An antibody approaching this site on Gp15, a bacteriophage protein from Bacillota, faces a problem of mixed chemistry. Aromatic and aliphatic side chains, which favor shelter from water, share the surface with an acidic loop whose charges need either water or a polar partner.

The target sequence: MKKWSHLYDFKQNQSSKENFRWYDLYEDWDLIEASFAQQYGIRLRHEPYMPWSEFSALLTGLNHETPLGQIISIRSEDDKDMLKNFSAKEKKLRNEWRSKEAKRLIKDNPDIIESQLSGLQSALKAAYTN

The starting antibody Fv: VH: QVQLKESGPGLVAPSQSLSITCTVSGFSLTSRAVHWVRQPPGKGLEWLGVIYSNGNNSYNSALMSRVSISKDNSKSQVFLKMKSLQTDDTAMYYCARLRFPWSLGAGGFAYWGQGTSVTVSS VL: QAVVTQESALTTSPGETVTLTCRSSTGAVTTGNFPNWVQEKPDHLFTGLIGGTSNRIPGVPARFSGSLIGDKAALTITGAQTEDEAIYFCALFSGGSWVFGGGTKLTVL

In silico complex, binder last:
């Protein structure tokens, strides 16, 4: 585990088990670092003492032009016209993330009911047909 | 495909409470925030508040003593409640969603409900 | 609380370029306010146009563009069409809240 990511990792990532995530702090850490550098001029590997509350505010303030914002834009795209114009790489990136996160959501919430998953049924089908 | 649809009481007496339901489809309330906006007759838009995927809220500070937003993820429903209605609360009420879940507005208010008319009159 | 100000009305002609502006009472508009543009047509038909200063929402005609001009957010319609006659609202994010402007009624004659 990288030393810097260890400092940010813990209890501060308190999103609900029931929430569908669009990013992961560990998997996307390099994108987060690049995005902070691009948008804020902050080099996170050189900021050993940033409070979690400050980090969280800056993270949610990232725009779609940053590396992280671009990836989230792809993962979360719902517009029919945009989706039909996605490249094969963009479709794969989107489908793999959504399938993986749907699996995590069910694993972490074994009593979740189908109605709570409304709007995720395509991702769930893809996740369990392999 | 993403859809939002408001349903409300239509006519409400002054001093009563308002309850409007936004029913969503094509996305999950566990993954997306929903915003409430109103438009009084002949006037501009007024943002009322938002409920985030984790259930946290943010409200228009001018109205926050009277406005409450809640949701039921399993029913795909978001609820707007306002108390102590007056005639100047007469408006079209809309729920809306941003295009992207991440950036606070970079993708824009891409999805709107058709709106529901609420008249506050005796 | 911020006040967002727009022109109350503008008139243009088909084929002309028109620019609508959006000003904040709290200071210069920046990309951190995530300027948004929304169109209202008759019978309360709302269509999002622009998010995050300049990002056109899918399906919005290319003649609509967003930018920052000086201290203001701007919506430019390059080659206005008669169907662009509508009310245009901007919205700015500040202090955890969205604030809409009063709207600009655009007439295309």
């Amino acid at each position: 585990m990288k030393k810097w990511s260890h400092l940010y990792d813990f209890k501060q990532n308190q999103s609900s088990k029931e929430n569908f995530r669009w990013y992961d702090l560990y998997e996307d850490w390099d994108l987060i670092e690049a995005s902070f550098a691009q948008q804020y001029g902050i080099r996170l590997r050189h900021e050993p003492y940033m409070p979690w509350s400050e980090f969280s505010a800056l993270l949610t303030g990232l725009n779609h032009e940053t590396p992280l914002g671009q990836i989230i834009s792809i993962r979360s795209e719902d517009d029919k016209d945009m989706l039909k114009n996605f490249s094969a790489k963009e479709k794969k990136l989107r489908n793999e993330w959504r399938s993986k996160e749907a699996k995590r959501l069910i694993k972490d919430n074994p009593d979740i009911i189908e109605s709570q998953l409304s709007g995720l049924q395509s991702a769930l089908k893809a996740a369990y047909t392999n | 495909q993403v859809q939002l649809k408001e349903s409300g009481p239509g006519l409400v007496a002054p001093s009563q409470s308002l309850s409007i339901t936004c029913t969503v489809s094509g996305f999950s309330l566990t993954s997306r925030a929903v915003h409430w906006v109103r438009q009084p007759p002949g006037k501009g838009l007024e943002w009322l508040g938002v409920i985030y995927s984790n259930g946290n809220n943010s409200y228009n500070s001018a109205l926050m003593s009277r406005v409450s937003i809640s949701k039921d993820n399993s029913k795909s429903q978001v609820f707007l409640k306002m108390k102590s209605l007056q005639t100047d609360d007469t408006a079209m009420y809309y729920c809306a969603r941003l295009r992207f879940p991440w950036s606070l507005g970079a993708g824009g208010f891409a999805y709107w409900g058709q709106g529901t008319s609420v008249t506050v009159s005796s | 609380q911020a006040v967002v100000t727009q022109e109350s009305a503008l008139t243009t002609s088909p084929g002309e370029t028109v620019t609508l502006t959006c000003r904040s009472s709290t200071g210069a508009v920046t990309t951190g306010n995530f300027p948004n543009w929304v169109q209202e047509k008759p019978d309360h038909l709302f269509t999002g146009l622009i998010g995050g200063t300049s990002n056109r929402i899918p399906g919005v005609p290319a003649r609509f563009s967003g930018s920052l001009i000086g201290d203001k957010a701007a919506l430019t319609i390059t080659g206005a069409q008669t169907e662009d006659e509508a009310i245009y609202f901007c919205a700015l994010f500040s202090g955890g809240s969205w604030v809409f402007g009063g709207g600009t009624k655009l007439t295309v004659l």

Numbering is sequential along each chain. Antibody residues are marked VH or VL, and unmarked residues belong to the target. Every structure here, and every gain, loss or tie, is computed rather than measured. Each trial is compared with the baseline, the best design up to that point.

What happens when VH takes S to G at position 31, F to Y at position 100 and Y to G at position 111? Predicted binding is weaker. VH S31, in CDR-H1, rests against F20 and W22, and glycine keeps its backbone hydrogen bond to W22 but gives up the packing. VH Y100 meets H64 and S73 just as phenylalanine does, while VH G111 loses only a faint touch on D78 and D79. The missing serine side chain is a plausible cause, though it is not tested alone.

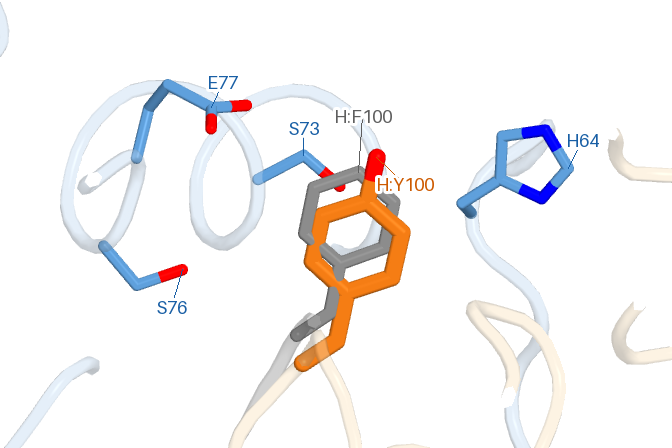
VH F to Y at position 100 near the target's H64, S73, S76 and E77, with the old side chain gray, the new one orange and target residues blue. Each close-up shows one of several predicted models, with close polar atoms joined by dashes; the discussion ignores those that don't recur across predictions.

How does VH fare with S to R at position 31, W to Y at position 102 and Y to W at position 111? It comes out far behind in the prediction, with no reliable placement on the target. In the baseline, VH W102 of CDR-H3 lies against Y23, L59, L62, L68 and I72 and hydrogen bonds to the L62 backbone. Tyrosine may cover that greasy patch less well, and arginine may crowd the space by F20 and W22.

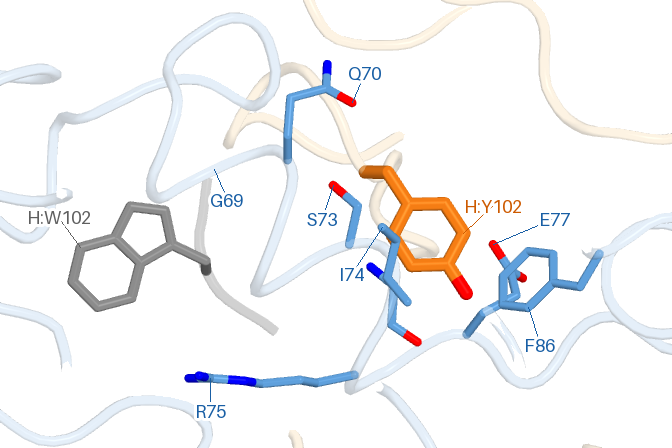
VH W to Y at position 102, overlaid on the earlier pose, near the target's G69, Q70, S73 and I74.

What about T to I at position 30, L to F at position 104 and A to P at position 106, all in VH? Together they are predicted to boost binding. VH I30 preserves the backbone hydrogen bond to F20 and adds packing on L117, a natural partner for a side chain that has traded its hydroxyl for hydrocarbon. VH P106 settles against H64, which alanine only grazes. VH F104 still just brushes T60, and VH S74 loses Q116. The credit cannot be divided, and all three replacements enter the baseline.

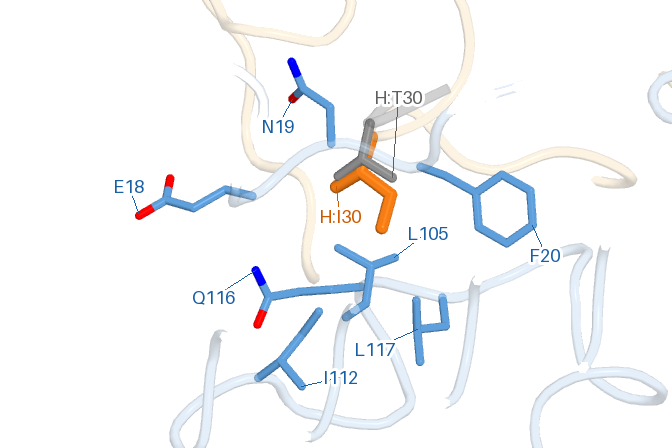
VH T to I at position 30, with the target's F20, L105, Q116 and L117.

Suppose VH takes S to M at position 31 and P to M at position 101, while VL takes P to I at position 58? The variant is much less likely to bind, by the model, and its position is uncertain. VH P101 normally nestles against W22, I72 and S76, and VL P58 against D79 and M82. Proline supplies compact packing and restrains the backbone, so removing both may disturb loop shape as well as fit.

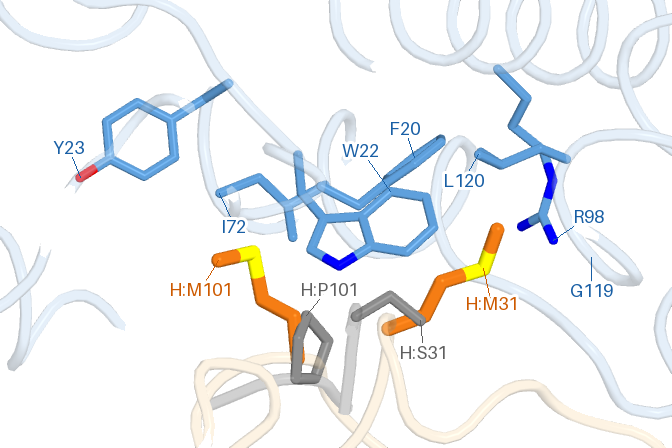
VH S to M at position 31 and P to M at position 101, near the target's F20, W22, Y23 and I72.

What follows from N to Q at position 54 and P to Y at position 101 in VH? Predicted binding is far weaker, and no dependable complex emerges. VH N54, in CDR-H2, only skims N19, so there is little direct contact to lose there. The likelier trouble is a large aromatic ring in the space that VH P101 occupies between W22 and I72.

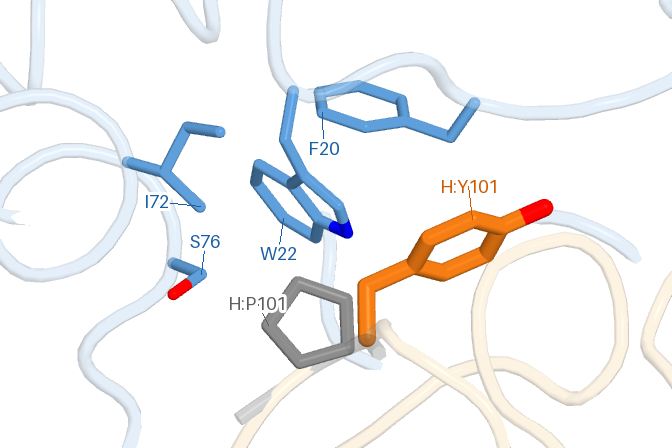
VH P to Y at position 101, among the target's F20, W22, I72 and S76.

And if VH takes A to E at position 33 and N to G at position 54? This pair comes out ahead in the prediction. VH G54 makes a backbone hydrogen bond to N19, perhaps because glycine lets the loop turn or approach more freely. VH E33, like the alanine before it, has no stable target contact. Elsewhere, VH I30 gains L105 and VH F100 packs on H64, while VH R32 loses its salt bridge to D78 and its hydrogen bond to S76, and VH S28 loses a backbone bond to S118. Both replacements are carried forward.

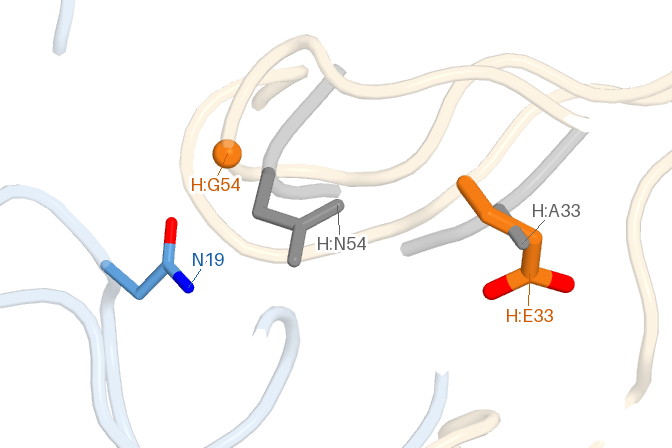
VH N to G at position 54 and A to E at position 33, shown with the target's N19.

How does CDR-H1 respond to F to W at position 27, S to Q at position 28 and R to G at position 32 in VH? Predicted binding falls sharply, and the model cannot settle on an arrangement. In the baseline, VH F27 lightly touches D78 and G119, VH S28 hydrogen bonds to the Q116 backbone and packs on G119 and L120, and VH R32 leans on W22. Larger residues may not fit so close to the helix, and glycine has nothing to lay against W22.

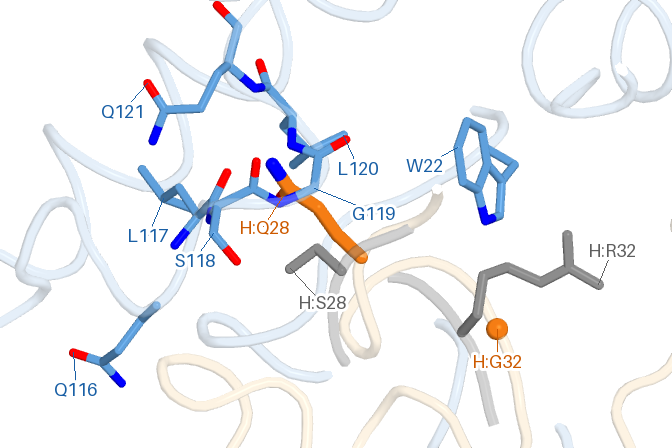
VH S to Q at position 28 and R to G at position 32, overlaid on the earlier pose, with the target's W22, Q116, G119 and L120.

What is the effect of G to S at position 26, F to E at position 27 and R to P at position 97 in VH? They are predicted to diminish binding greatly, leaving no trustworthy pose. Proline cannot reproduce the salt bridge from VH R97 to D78. VH G26 and VH F27 also sit at the edge of D78, so the variant may bring a negative charge toward that acid while removing its positive partner.

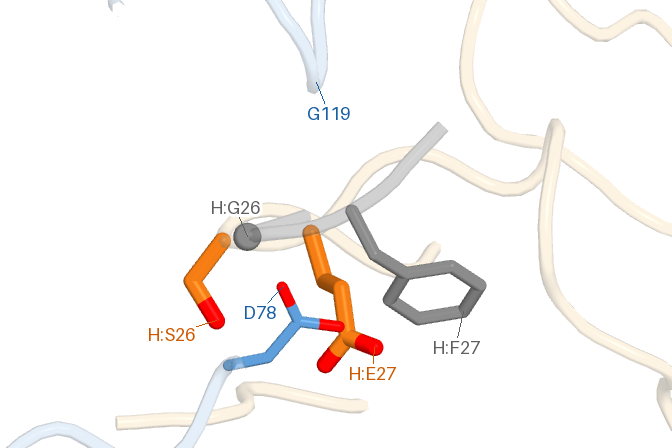
VH F to E at position 27 and G to S at position 26, overlaid on the earlier pose, near the target's D78 and G119.

What do S to N at position 58 in VH and F to W at position 93 in VL do? Predicted binding is essentially unchanged. Neither position, in CDR-H2 and CDR-L3 respectively, holds a steady contact with the target before or after. The baseline stays as it is.

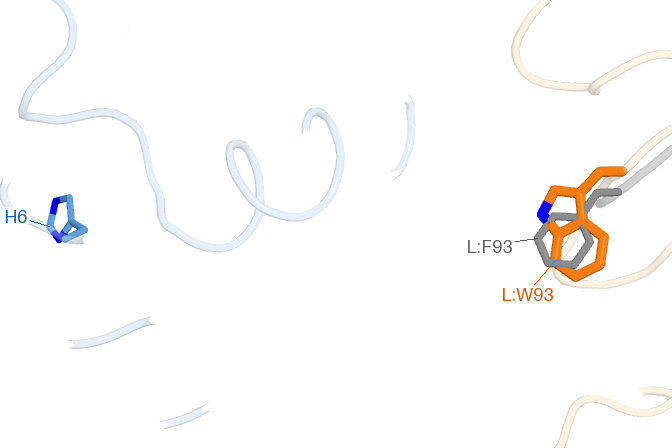
VL F to W at position 93, shown with the target's H6.

Where do S to P at position 53, G to K at position 54 and F to S at position 100 leave VH? Far behind in the prediction. VH K54 merely grazes S15 and N19, without glycine's hydrogen bond, and VH P53 stays as marginal to N19 as serine is. VH S100 no longer reaches H64 or S73. Although VH R32 recovers its bridge to D78, VH S28 loses Q116 and L120, and VH I30 loses L105. A regained salt bridge apparently cannot offset so much lost fit.

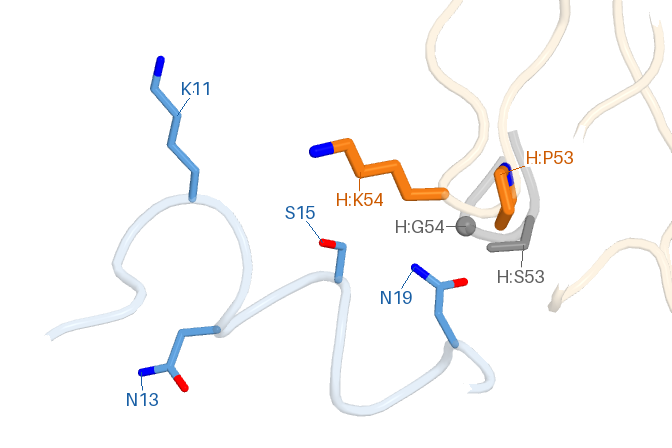
VH G to K at position 54 and S to P at position 53, near the target's K11, N13, S15 and N19.

What if VH takes S to R at position 31, P to S at position 101 and F to L at position 104? By the model, binding becomes much less likely, and the antibody has no clear placement. In the current baseline, VH F104 packs against L62, N63, L68, G69 and I72, a surface that leucine might cover less fully. But leucine is tolerated in the starting design, which casts more suspicion on the two replacements beside W22.

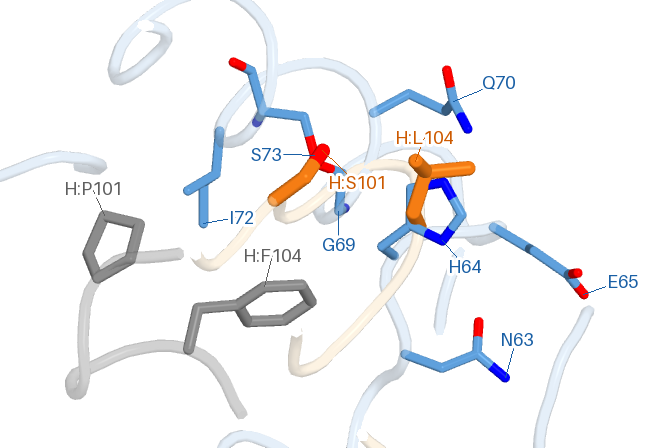
VH F to L at position 104 and P to S at position 101, overlaid on the earlier pose, near the target's N63, H64, G69 and I72.

How do F to L at position 27, I to L at position 30 and Y to W at position 111 play out in VH? Predicted binding is much weaker, and the antibody shifts on the target. VH L30 keeps the F20 backbone bond and Q116 but loses L105 and L117, suggesting that branching matters as well as hydrophobicity. VH L27 only skims S118 and G119, and VH W111 loses a slight touch on D79. VH S28 picks up L117 and S118, but VH G54 parts from N19 and VH F100 from H64.

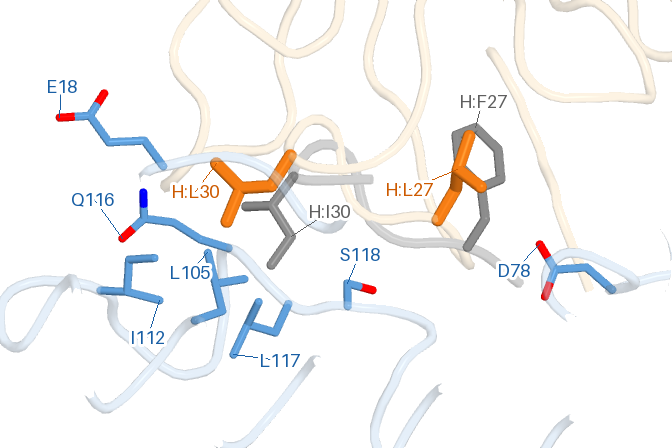
VH I to L at position 30 and F to L at position 27, with the target's D78, L105, Q116 and L117.

What comes of R to I at position 97 and G to F at position 105 in VH? The pair is predicted to diminish binding severely, and no convincing pose remains. Isoleucine offers D78 no countercharge. VH G105 makes a backbone hydrogen bond with T60, a close approach that a phenyl ring could obstruct. Either change might account for the result.

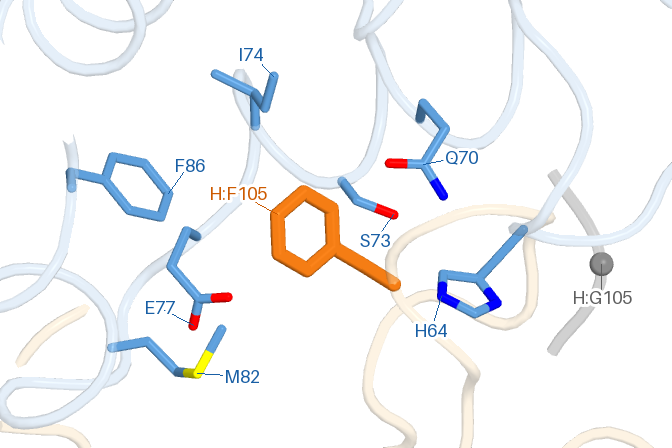
VH G to F at position 105, overlaid on the earlier pose, near the target's H64, Q70, S73 and E77.

What happens with R to Y at position 32, R to W at position 99 and F to Y at position 104 in VH? This variant falls far behind in the prediction, with its contacts unresolved. Tryptophan cannot supply the salt bridge that VH R99 makes to E77. The other replacements alter the side chain lying on W22 and add a hydroxyl near L62, L68 and I72, where it may be costly to bury.

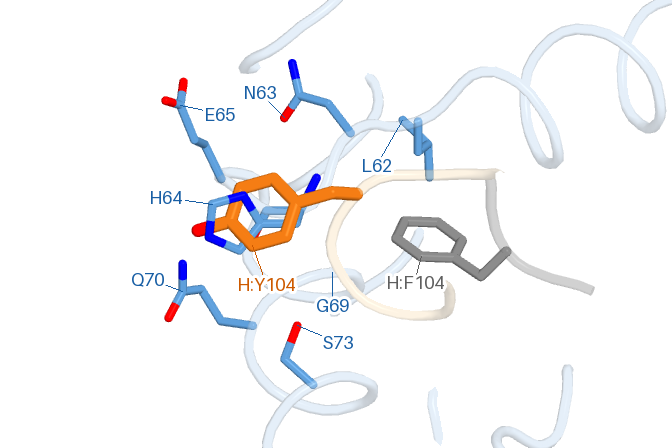
VH F to Y at position 104, overlaid on the earlier pose, near the target's L62, N63, H64 and G69.

How about N to P at position 56 in VH, with P to A at position 35 and F to W at position 93 in VL? Predicted binding is stronger. None of these positions steadily touches the target before or after, so direct contacts do not explain the gain, and altered loop shape is one possibility. VH S53 now hydrogen bonds to N19 and the F20 backbone, and VH F27 packs on D78, while VH S28 loses its bond to Q116 and VH F104 leaves L68. All three join the baseline, although VL W93 has already appeared in a neutral pair.

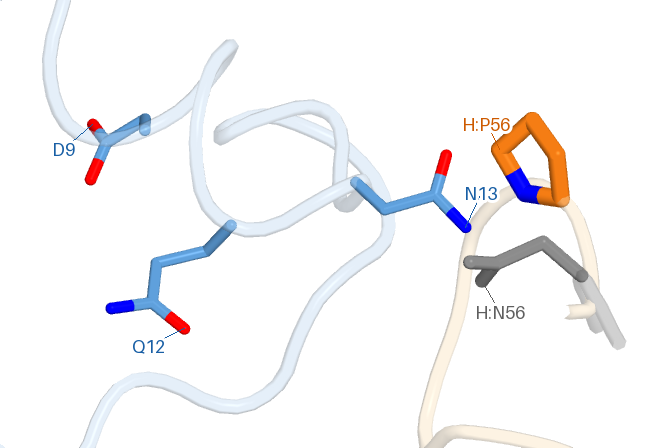
VH N to P at position 56, shown with the target's D9, Q12 and N13.

What do I to T at position 30, G to L at position 55 and W to F at position 102 do for VH? They make binding far less likely, by the model, and the pose moves. VH T30 touches E18 and bonds to the F20 backbone but abandons L105, L117 and L120. VH L55 reaches T60, where glycine only grazes E18. VH F102 packs on L59, T60 and I72, whereas the tryptophan by now barely meets T60. VH S28 and VH R32 regain hydrogen bonds, but VH V2 and VH F27 leave D78. The new contacts seem a poor exchange for the leucine patch.

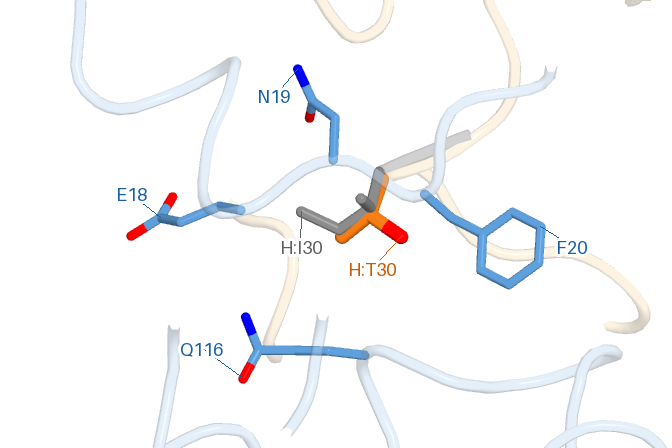
VH I to T at position 30, with the old binder overlaid on the new pose, near the target's E18, N19, F20 and Q116.

How does VH fare with S to F at position 31, Y to H at position 52 and S to G at position 53? It comes out behind in the prediction. VH F31 still packs on F20 and W22 but loses the backbone hydrogen bond to W22. VH G53 has no hydroxyl, and the bonds to N19 and F20 disappear, while VH position 52 has no steady contact either way. VH V2, VH S28 and VH I30 also lose packing. Small polar side chains seem to suit this edge of the site.

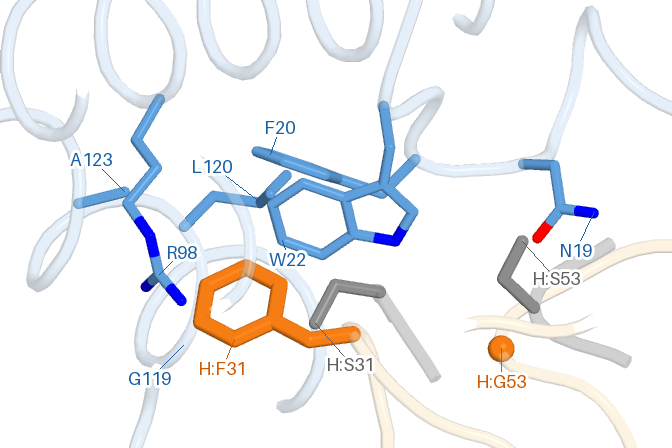
VH S to F at position 31 and S to G at position 53, near the target's N19, F20 and W22.

The best design overall comes out far ahead of the start in the prediction, with a confidently modelled interface. It carries I30, E33, G54, P56, F104 and P106 in VH, and A35 and W93 in VL.

Its sequence: VH: QVQLKESGPGLVAPSQSLSITCTVSGFSLISREVHWVRQPPGKGLEWLGVIYSGGPNSYNSALMSRVSISKDNSKSQVFLKMKSLQTDDTAMYYCARLRFPWSFGPGGFAYWGQGTSVTVSS VL: QAVVTQESALTTSPGETVTLTCRSSTGAVTTGNFANWVQEKPDHLFTGLIGGTSNRIPGVPARFSGSLIGDKAALTITGAQTEDEAIYFCALWSGGSWVFGGGTKLTVL

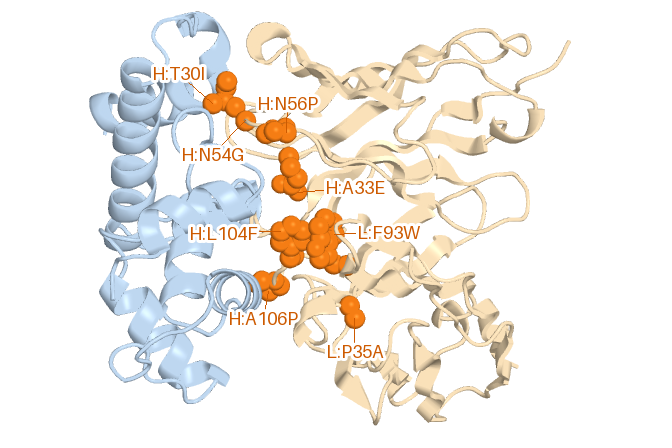
The final complex, with the target pale blue, the binder pale orange and side chains that differ from the start as orange spheres.

For this target, the predictions favor a branched hydrophobic side chain, specifically isoleucine, at VH position 30, against L105, L117 and L120. Around N19, F20 and W22 they favor small residues that can hydrogen bond: VH S31, VH S53 and VH G54. W22 is also covered by VH R32 and the compact VH P101, which reaches I72 and S76. The acidic loop is paired with positive charge, VH R97 to D78 and VH R99 to E77, with VH V2 and VH F27 packing alongside. VH S28 on G119, VH N73 on Q116, VH F100 on S73, VL F34 on T60 and VL N55 on N63 and H64 complete the interface. The roles of VH W102 and VH F104 are less certain, since their contacts vary between models.

The predictions disfavor variants that replace VH S31 or VH P101, remove the salt-bridging arginines, or put leucine or threonine in place of VH I30. Because every trial combines replacements, these preferences are inferences from groups of changes, and none is an isolated effect.